# Shaping a minibinder against a leucine-rich repeat protein

The target is a leucine-rich repeat domain-containing protein from Streptomyces, possibly just one domain of it. The site lies at the start of its chain, taking in an edge strand, neighboring loops and a short helix.

Target sequence: MLEYLVLDNTDVVDLQPLRELRCLTFLSAAGTDVLDIADVPESLEQLSLSQTKVSDIARVRSLTSLRRINLDYAPVRDLRPLSDVPTLKYVSLLQAQAGIPEDLELRGVEVNYRSWPAW

Starting binder, 63 residues: QPIRRYRFRQPTDDGRLAVVEVRFPERSVGHTIEIIEALYAQQKKNKALFDRRLARLRELAAQ

Here is the predicted structure of the unmutated complex.
């Protein structure tokens, strides 16, 4: 199965085709008009939503392998779902519209205002 | 199973760089093409270019 997918700056908006990709560990949808991440597979270890339209990240609670997430320039107002992701090590928040939950810093999650490297 | 990598870059009309990259086990090439087809069906700008890129991926998969 597909293991790594980059869709940066494409016209993709619907991630339903990805829902069955049980081996997908890396997804970047940066610079797309994606709004809804309910269909991203639970196997994800790294997720970039930089410059997307995503505002609701409740889905991350189901991403039991997630280590790194990039939310740079995304319109997320509530970052509390990230507190429910015990595997999380890194969050990028450049120009994000929400404050980081304090418990993430206490857990040693790295919070960064630098852009995620392109792949 | 060898891991295959396919990547292309396309400047968009608004000055950004569209990047598509996939990595997949060789035996999964057919399923990977189906996923790429479903995603490319959503493309409005540069559709002909994306169709050519998909055709190229199918050619590589037939080797």
């Amino acid at each position: 199965m597909l293991e790594y997918l980059v869709l940066d700056n494409t016209d993709v908006v619907d991630l339903q085709p990805l829902r069955e990709l049980r081996c997908l560990t890396f997804l970047s949808a940066a610079g797309t008009d994606v709004l809804d991440i309910a269909d991203v597979p639970e196997s994800l270890e790294q997720l970039s939503l930089s410059q997307t339209k995503v505002s609701d990240i409740a889905r991350v609670r189901s991403l039991t392998s997630l280590r790194r997430i990039n939310l740079d320039y995304a319109p997320v107002r509530d970052l509390r779902p990230l507190s429910d992701v015990p595997t999380l090590k890194y969050v990028s928040l450049l120009q994000a519209q929400a404050g980081i939950p304090e418990d993430l810093e206490l857990r040693g999650v790295e919070v960064n205002y630098r852009s995620w490297p392109a792949w | 199973q060898p891991i295959r990598r396919y990547r292309f870059r396309q400047p968009t009309d608004d000055g950004r760089l569209a990047v598509v990259e996939v990595r997949f086990p060789e035996r999964s090439v057919g399923h990977t093409i189906e996923i790429i087809e479903a995603l490319y069906a959503q493309q409005k700008k540069n559709k002909a270019l994306f169709d050519r890129r998909l055709a190229r991926l199918r050619e590589l998969a037939a080797q």

Every structure here, and every gain, loss or tie, is estimated by computer rather than measured. Each round makes several changes at once to the best design so far and is compared with it.

## The paired strand and the helix beside it

Round 1. Binder V19 pairs its backbone with target D8 and rests on V6, while binder S28 and Q43 hydrogen-bond to the backbones of target M1 and D11. What do V19I, S28M and Q43A do?

Prediction: Affinity falls sharply. I19 keeps valine's contacts, but M28 and A43 lack the polar groups for those hydrogen bonds. Losing them may contribute.

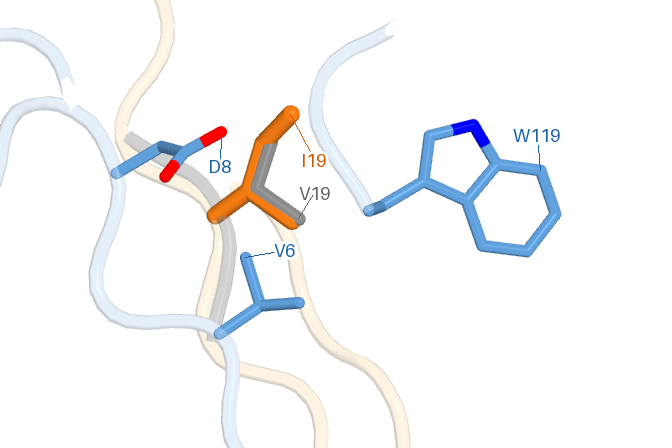
V19I near target V6, D8 and W119, with the old side chain gray, the new one orange and target residues blue. Dashes in these pictures mark polar contacts in a single prediction; some don't hold up in repeat predictions, and the text doesn't count them.

Round 2. In the binder's first helix, I36 grazes target L5 and Q42 hydrogen-bonds to the backbone of target V13 and D14. How do I36W and Q42H fare?

Prediction: Binding is far less likely, by the model. W36 finds no lasting contact, H42 only brushes target D14, and binder K44 and K45 release target D11. Histidine probably cannot match glutamine's reach.

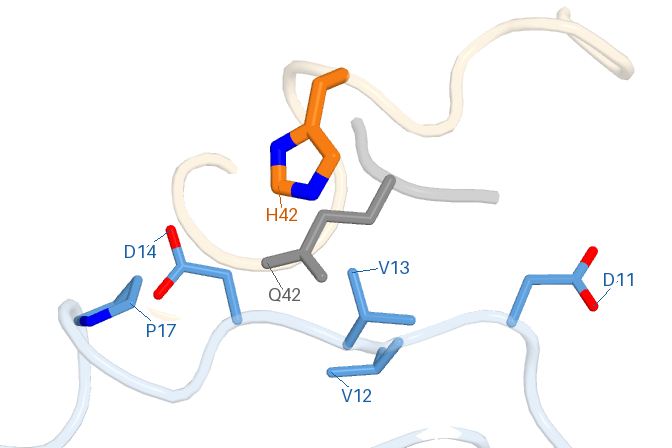
Q42H beside target D11 through D14 and P17.

Round 3. Binder V20 lightly touches target V6 and T10, while R23 pairs with target E3 and Y4 and lies against the tyrosine. What follows from V20A and R23E?

Prediction: Modelled affinity drops steeply, and the binder cannot be placed reliably. Alanine may leave a cavity, or glutamate may be repelled by target E3.

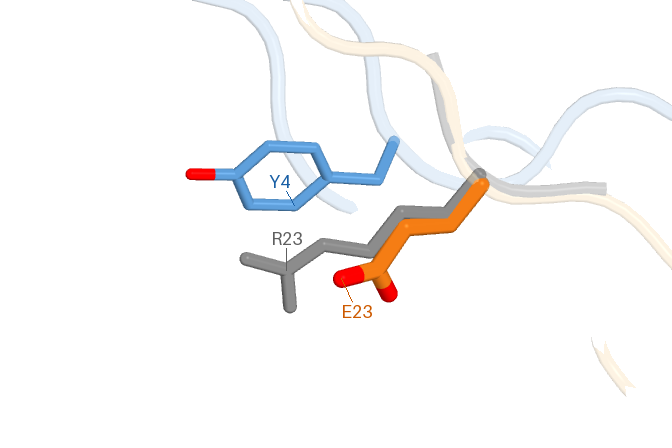
R23E beside target Y4.

Round 4. Binder Q1 has no stable target contact, and V20 only a faint one. What about Q1S and V20L?

Prediction: Affinity rises, and both changes are carried forward. S1 stays clear of the target, while L20 skims target L5, V6 and L7. Binder N46 also gains a backbone hydrogen bond to target D11. Leucine may fill the space beside the paired strands better, though its effect is not isolated.

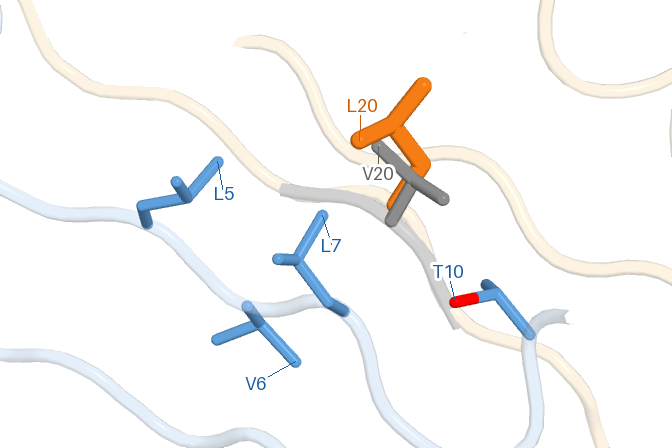
V20L among target L5, V6, L7 and T10.

## Around target D8, N9 and D11

Round 5. Binder L17 bonds through its backbone to target N9, and Q43 holds the backbone of target D11. What happens with L17H and Q43Y?

Prediction: The model finds binding much less likely. H17 keeps its bond, but Y43 lies against target T10 and D11 without glutamine's. Binder A18 and F50 lose touch with target N9 and T10, suggesting that the ring crowds this loop.

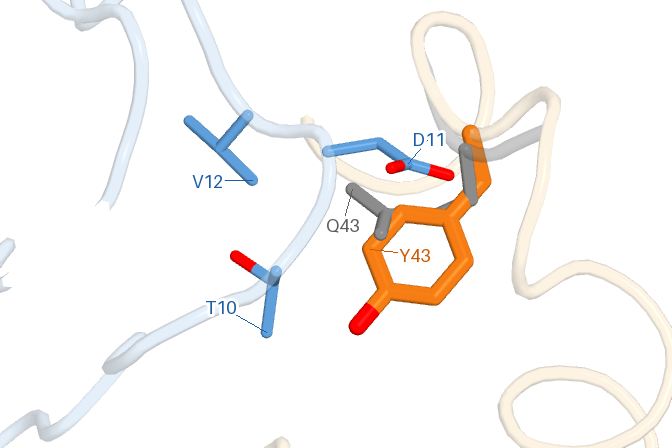
Q43Y near target T10, D11 and V12.

Round 6. Binder V19 sits by target V6 and D8, and F50, in the second helix, covers target T10. What do V19E and F50R bring?

Prediction: A large fall in affinity. E19 puts negative charge beside target D8, R50 leaves the interface, and hydrogen bonds to target D11 disappear. Repulsion and lost nonpolar cover are both plausible causes.

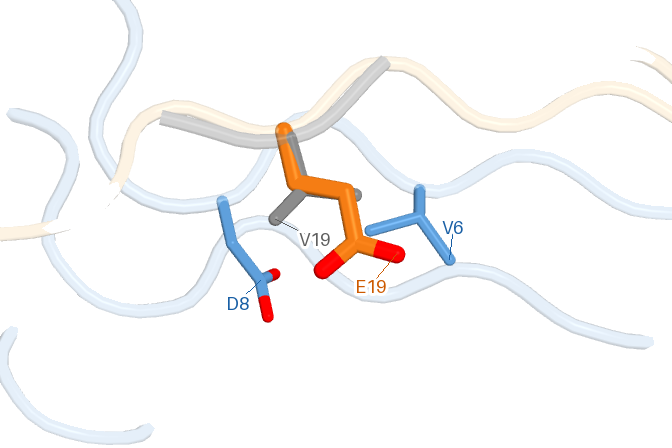
V19E beside target V6 and D8.

## Along the edge strand and its flanks

Round 7. Binder R16 hydrogen-bonds to target N9, while E21 pairs with target V6 and lies across Y4. How do R16V and E21Y compare?

Prediction: Computed affinity is far lower. Y21 preserves glutamate's contacts, whereas V16 touches target N9 without bonding to it. The missing polar partner is the likelier cost.

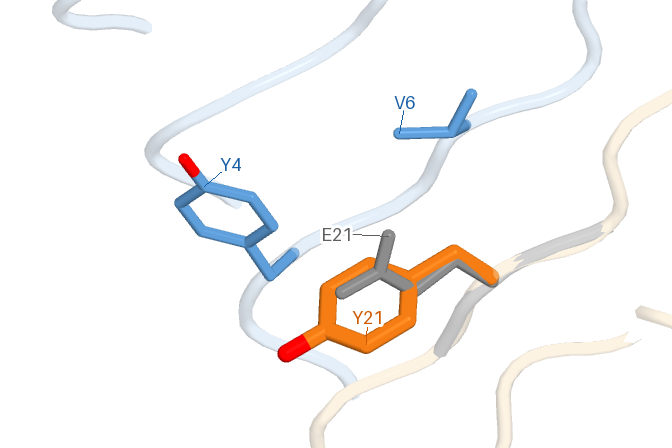
E21Y beside target Y4 and V6.

Round 8. Binder R16 bonds to target N9, and Q43 and K44 to target D11. What is the effect of R16L, Q43Y and K44R?

Prediction: This variant is much less likely to bind, by the model. R44 retains its backbone bond, but L16 and Y43 lose their hydrogen bonds. Binder A18 and F50 again come away from the target, reinforcing the suspicion that tyrosine fits poorly here.

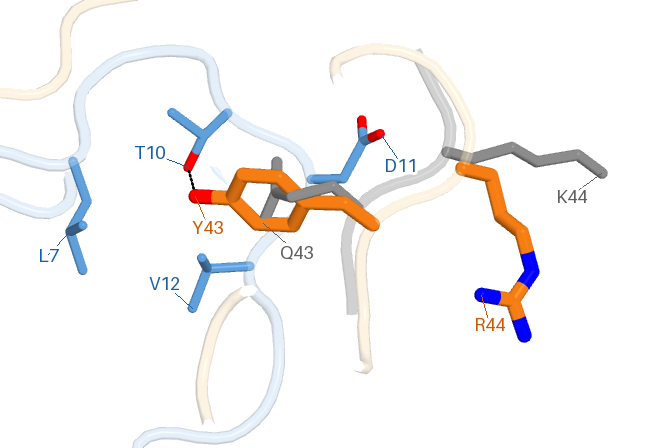
Q43Y and K44R near target L7, T10, D11 and V12.

Round 9. Binder I3, on the first strand, hardly reaches target E3, and E21 lies over target Y4 and V6. What comes of I3Y and E21F?

Prediction: Affinity falls a long way. Y3 hydrogen-bonds to target E3, and F21 adds contact with target W119. These gains do not explain the result.

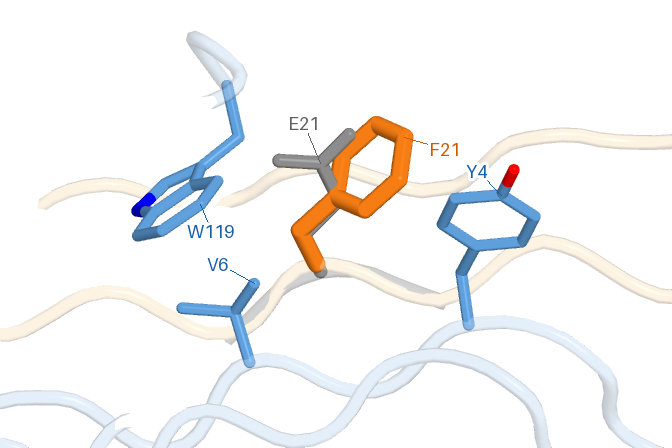
F21, from the change E21F, with target Y4, V6 and W119.

Round 10. Binder V19 neighbors target V6 and D8, and F24 leans on target L2. What do V19R and F24R do?

Prediction: Binding becomes far less likely, by the model. R19 forms a salt bridge with target D8 and R24 still touches target L2, but binder E21 slips off target Y4. Placing charge against a leucine may cost more than the salt bridge returns.

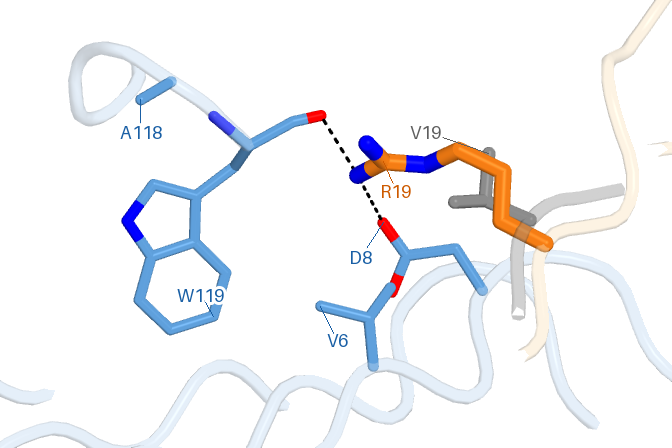
V19R near target V6, D8, A118 and W119.

Round 11. Binder D14 has no regular target contact, V19 rests on target V6, and N46 bonds with target D11. What about D14S, V19T and N46S?

Prediction: Affinity falls. S14 remains out of contact and T19 keeps valine's contacts, but S46 loses the bond to the backbone of target D11. Serine may be too short, or threonine too polar beside target V6.

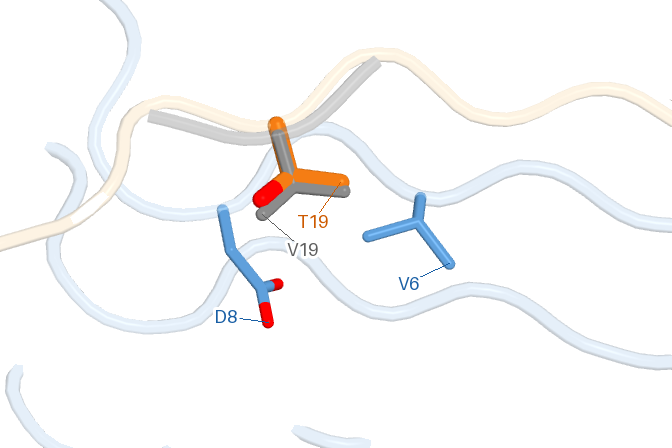
V19T beside target V6 and D8.

## The nonpolar patch and the adjoining loop

Round 12. Binder F24 meets target L2, and A38 meets target P17. How do F24L and A38L fare?

Prediction: The model gives much lower affinity. Both leucines keep the same partners, so the contacts offer no explanation. One may be too small to replace a ring, or the other too large for alanine's space.

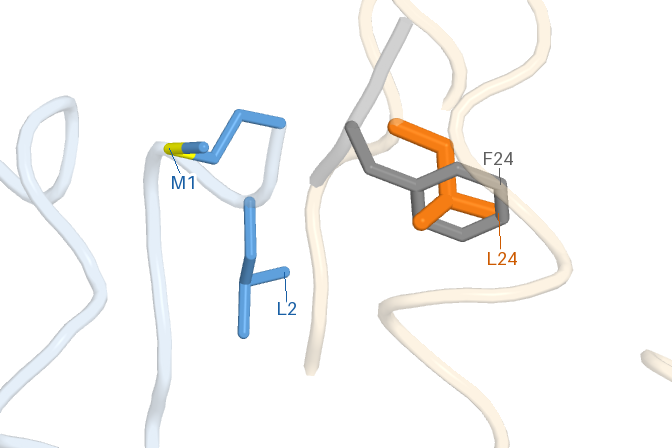
F24L beside target M1 and L2.

Round 13. Binder T12 grazes target N9, I35 sits against target L21, and Q42 holds the backbone of target V13 and D14. What follows from T12Y, I35L and Q42I?

Prediction: Binding is far less likely, and the model settles on no dependable arrangement. Isoleucine cannot supply glutamine's side-chain hydrogen bonds, a possible cause that also fits round 2.

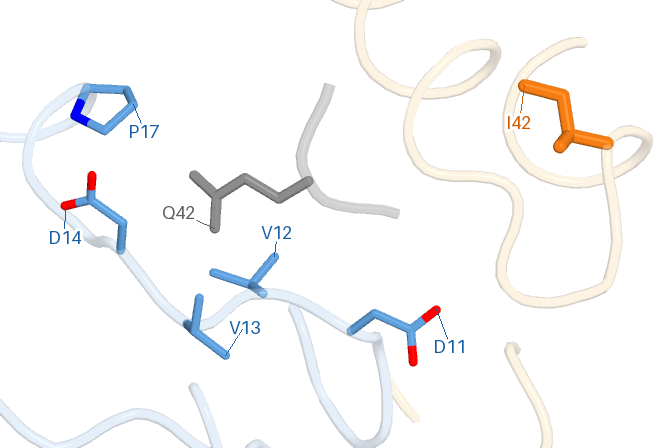
Q42I near target D11 through D14 and P17, with the variant laid onto the earlier design's pose.

Round 14. Binder A18 touches target N9, and the backbone of K45 bonds to target D11. What happens with A18Q and K45Y?

Prediction: Modelled affinity goes down. Q18 gains a hydrogen bond to the backbone of target N9, but Y45 loses contact, and binder K44 and K46's predecessor N46 give up their backbone bonds to target D11. The disturbed loop probably outweighs the gain.

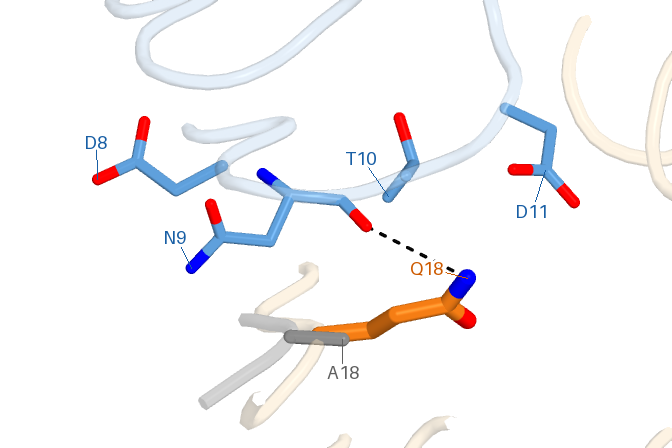
A18Q near target D8, N9, T10 and D11.

Round 15. Binder L39 nestles among target L7, V12 and P17, while K45 bonds to target D11. What do L39V and K45R bring?

Prediction: A steep drop in affinity. R45 adds a salt bridge with target D11 and a bond to N9, but V39 reaches only target P17, and binder F50 leaves target T10. The shorter valine likely underfills the nonpolar patch.

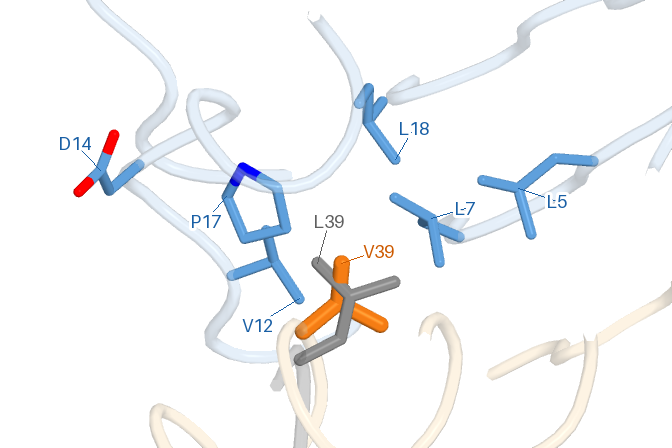
L39V among target L5, L7, V12, D14, P17 and L18.

Round 16. Binder R23 lies along target Y4, and A38 against target P17. How do R23L and A38G compare?

Prediction: By the model, binding is much less likely. L23 maintains the strand pairing and tyrosine contact, but G38 scarcely meets target P17. Glycine may loosen the helix, and leucine lacks a positive charge to complement target E3.

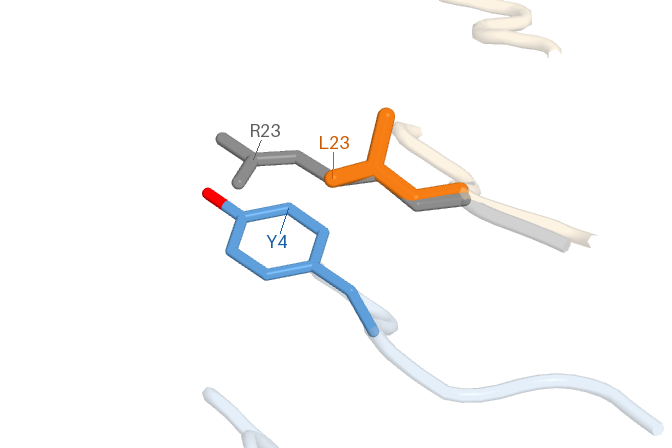
R23L beside target Y4.

## The connecting loop and the interface rim

Round 17. Binder Y40 and R53, one in each helix, make no sustained target contact, while N46 bonds with target D11. What do Y40A, N46K and R53M do?

Prediction: Affinity rises, and all three changes are kept. K46 retains a backbone bond to target D11, adds a salt bridge with it, and hydrogen-bonds to the backbone of target N9. Lysine's reach and charge plausibly help, although A40 and M53, still off the interface, could act through the binder's fold.

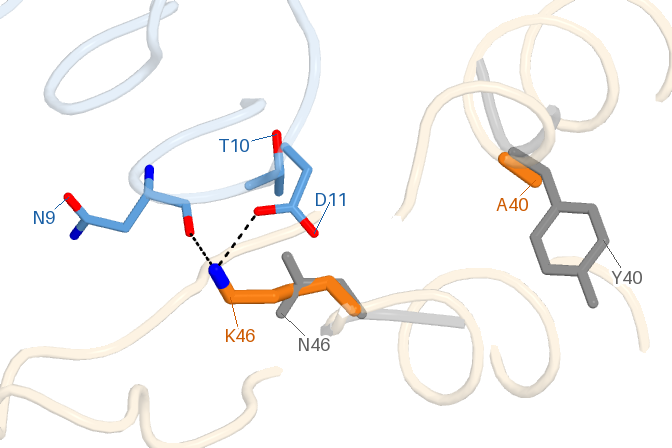
N46K and Y40A, with target N9, T10 and D11.

Round 18. Binder E21 lies over target Y4 and V6, S28 hydrogen-bonds to target M1, and K44 to target D11. What comes of E21L, S28Y and K44H?

Prediction: Affinity is essentially unchanged, so the changes are not adopted. L21 and H44 keep their backbone bonds. Y28 loses serine's hydrogen bond and binder R16 loses one to target Q51, while binder R7, R9 and V19 reach target W119. Gains and losses may cancel.

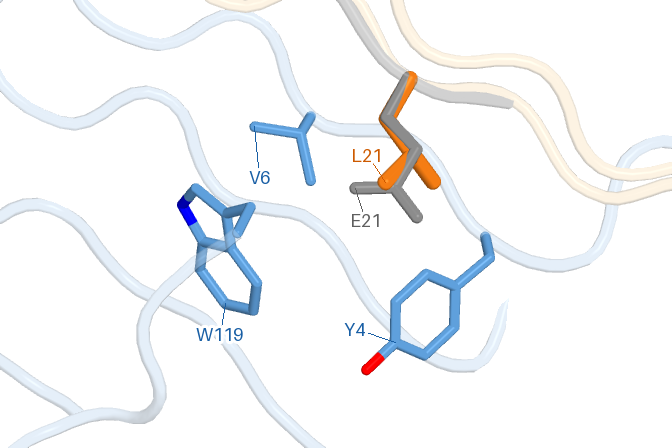
E21L near target Y4, V6 and W119.

## What this target wants

The best design comes from round 17 and carries Q1S, V20L, Y40A, N46K and R53M. It is far more likely to bind than the start, by the model, and its interface is predicted with confidence.

Final binder: SPIRRYRFRQPTDDGRLAVLEVRFPERSVGHTIEIIEALAAQQKKKKALFDRMLARLRELAAQ

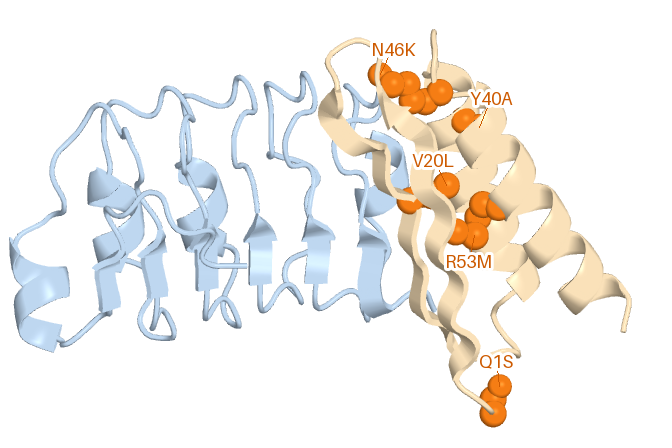
The final complex, with the target pale blue, the binder pale orange and side chains that differ from the start as orange spheres.

Because changes came in groups, individual preferences are inferences. The predictions favor a binder strand that pairs with target E3 through D8, using the backbone at positions 19, 21 and 23. Its favored side chains are valine at 19, leucine at 20, arginine at 23 and phenylalanine at 24, with R16 as a polar partner for target N9. Binder positions 21, 28 and 44 appear more tolerant.

On the helices, the predictions favor closely fitted nonpolar groups: binder I35 on target L21, a small A38 on target P17, a full-length L39 among target L7, V12 and P17, and F50 over target T10. Binder Q42 and Q43 supply hydrogen bonds to exposed target backbone. The backbone of binder residues 44 to 46 holds target D11, with K46 adding positive charge.

The predictions argue against charge at binder positions 19, 24 and 50, against shrinking L39, and against replacing Q42 or Q43 with rings or nonpolar groups. An extra salt bridge or aromatic contact is no assurance of higher predicted affinity, especially when it comes with the loss of existing packing or hydrogen bonds.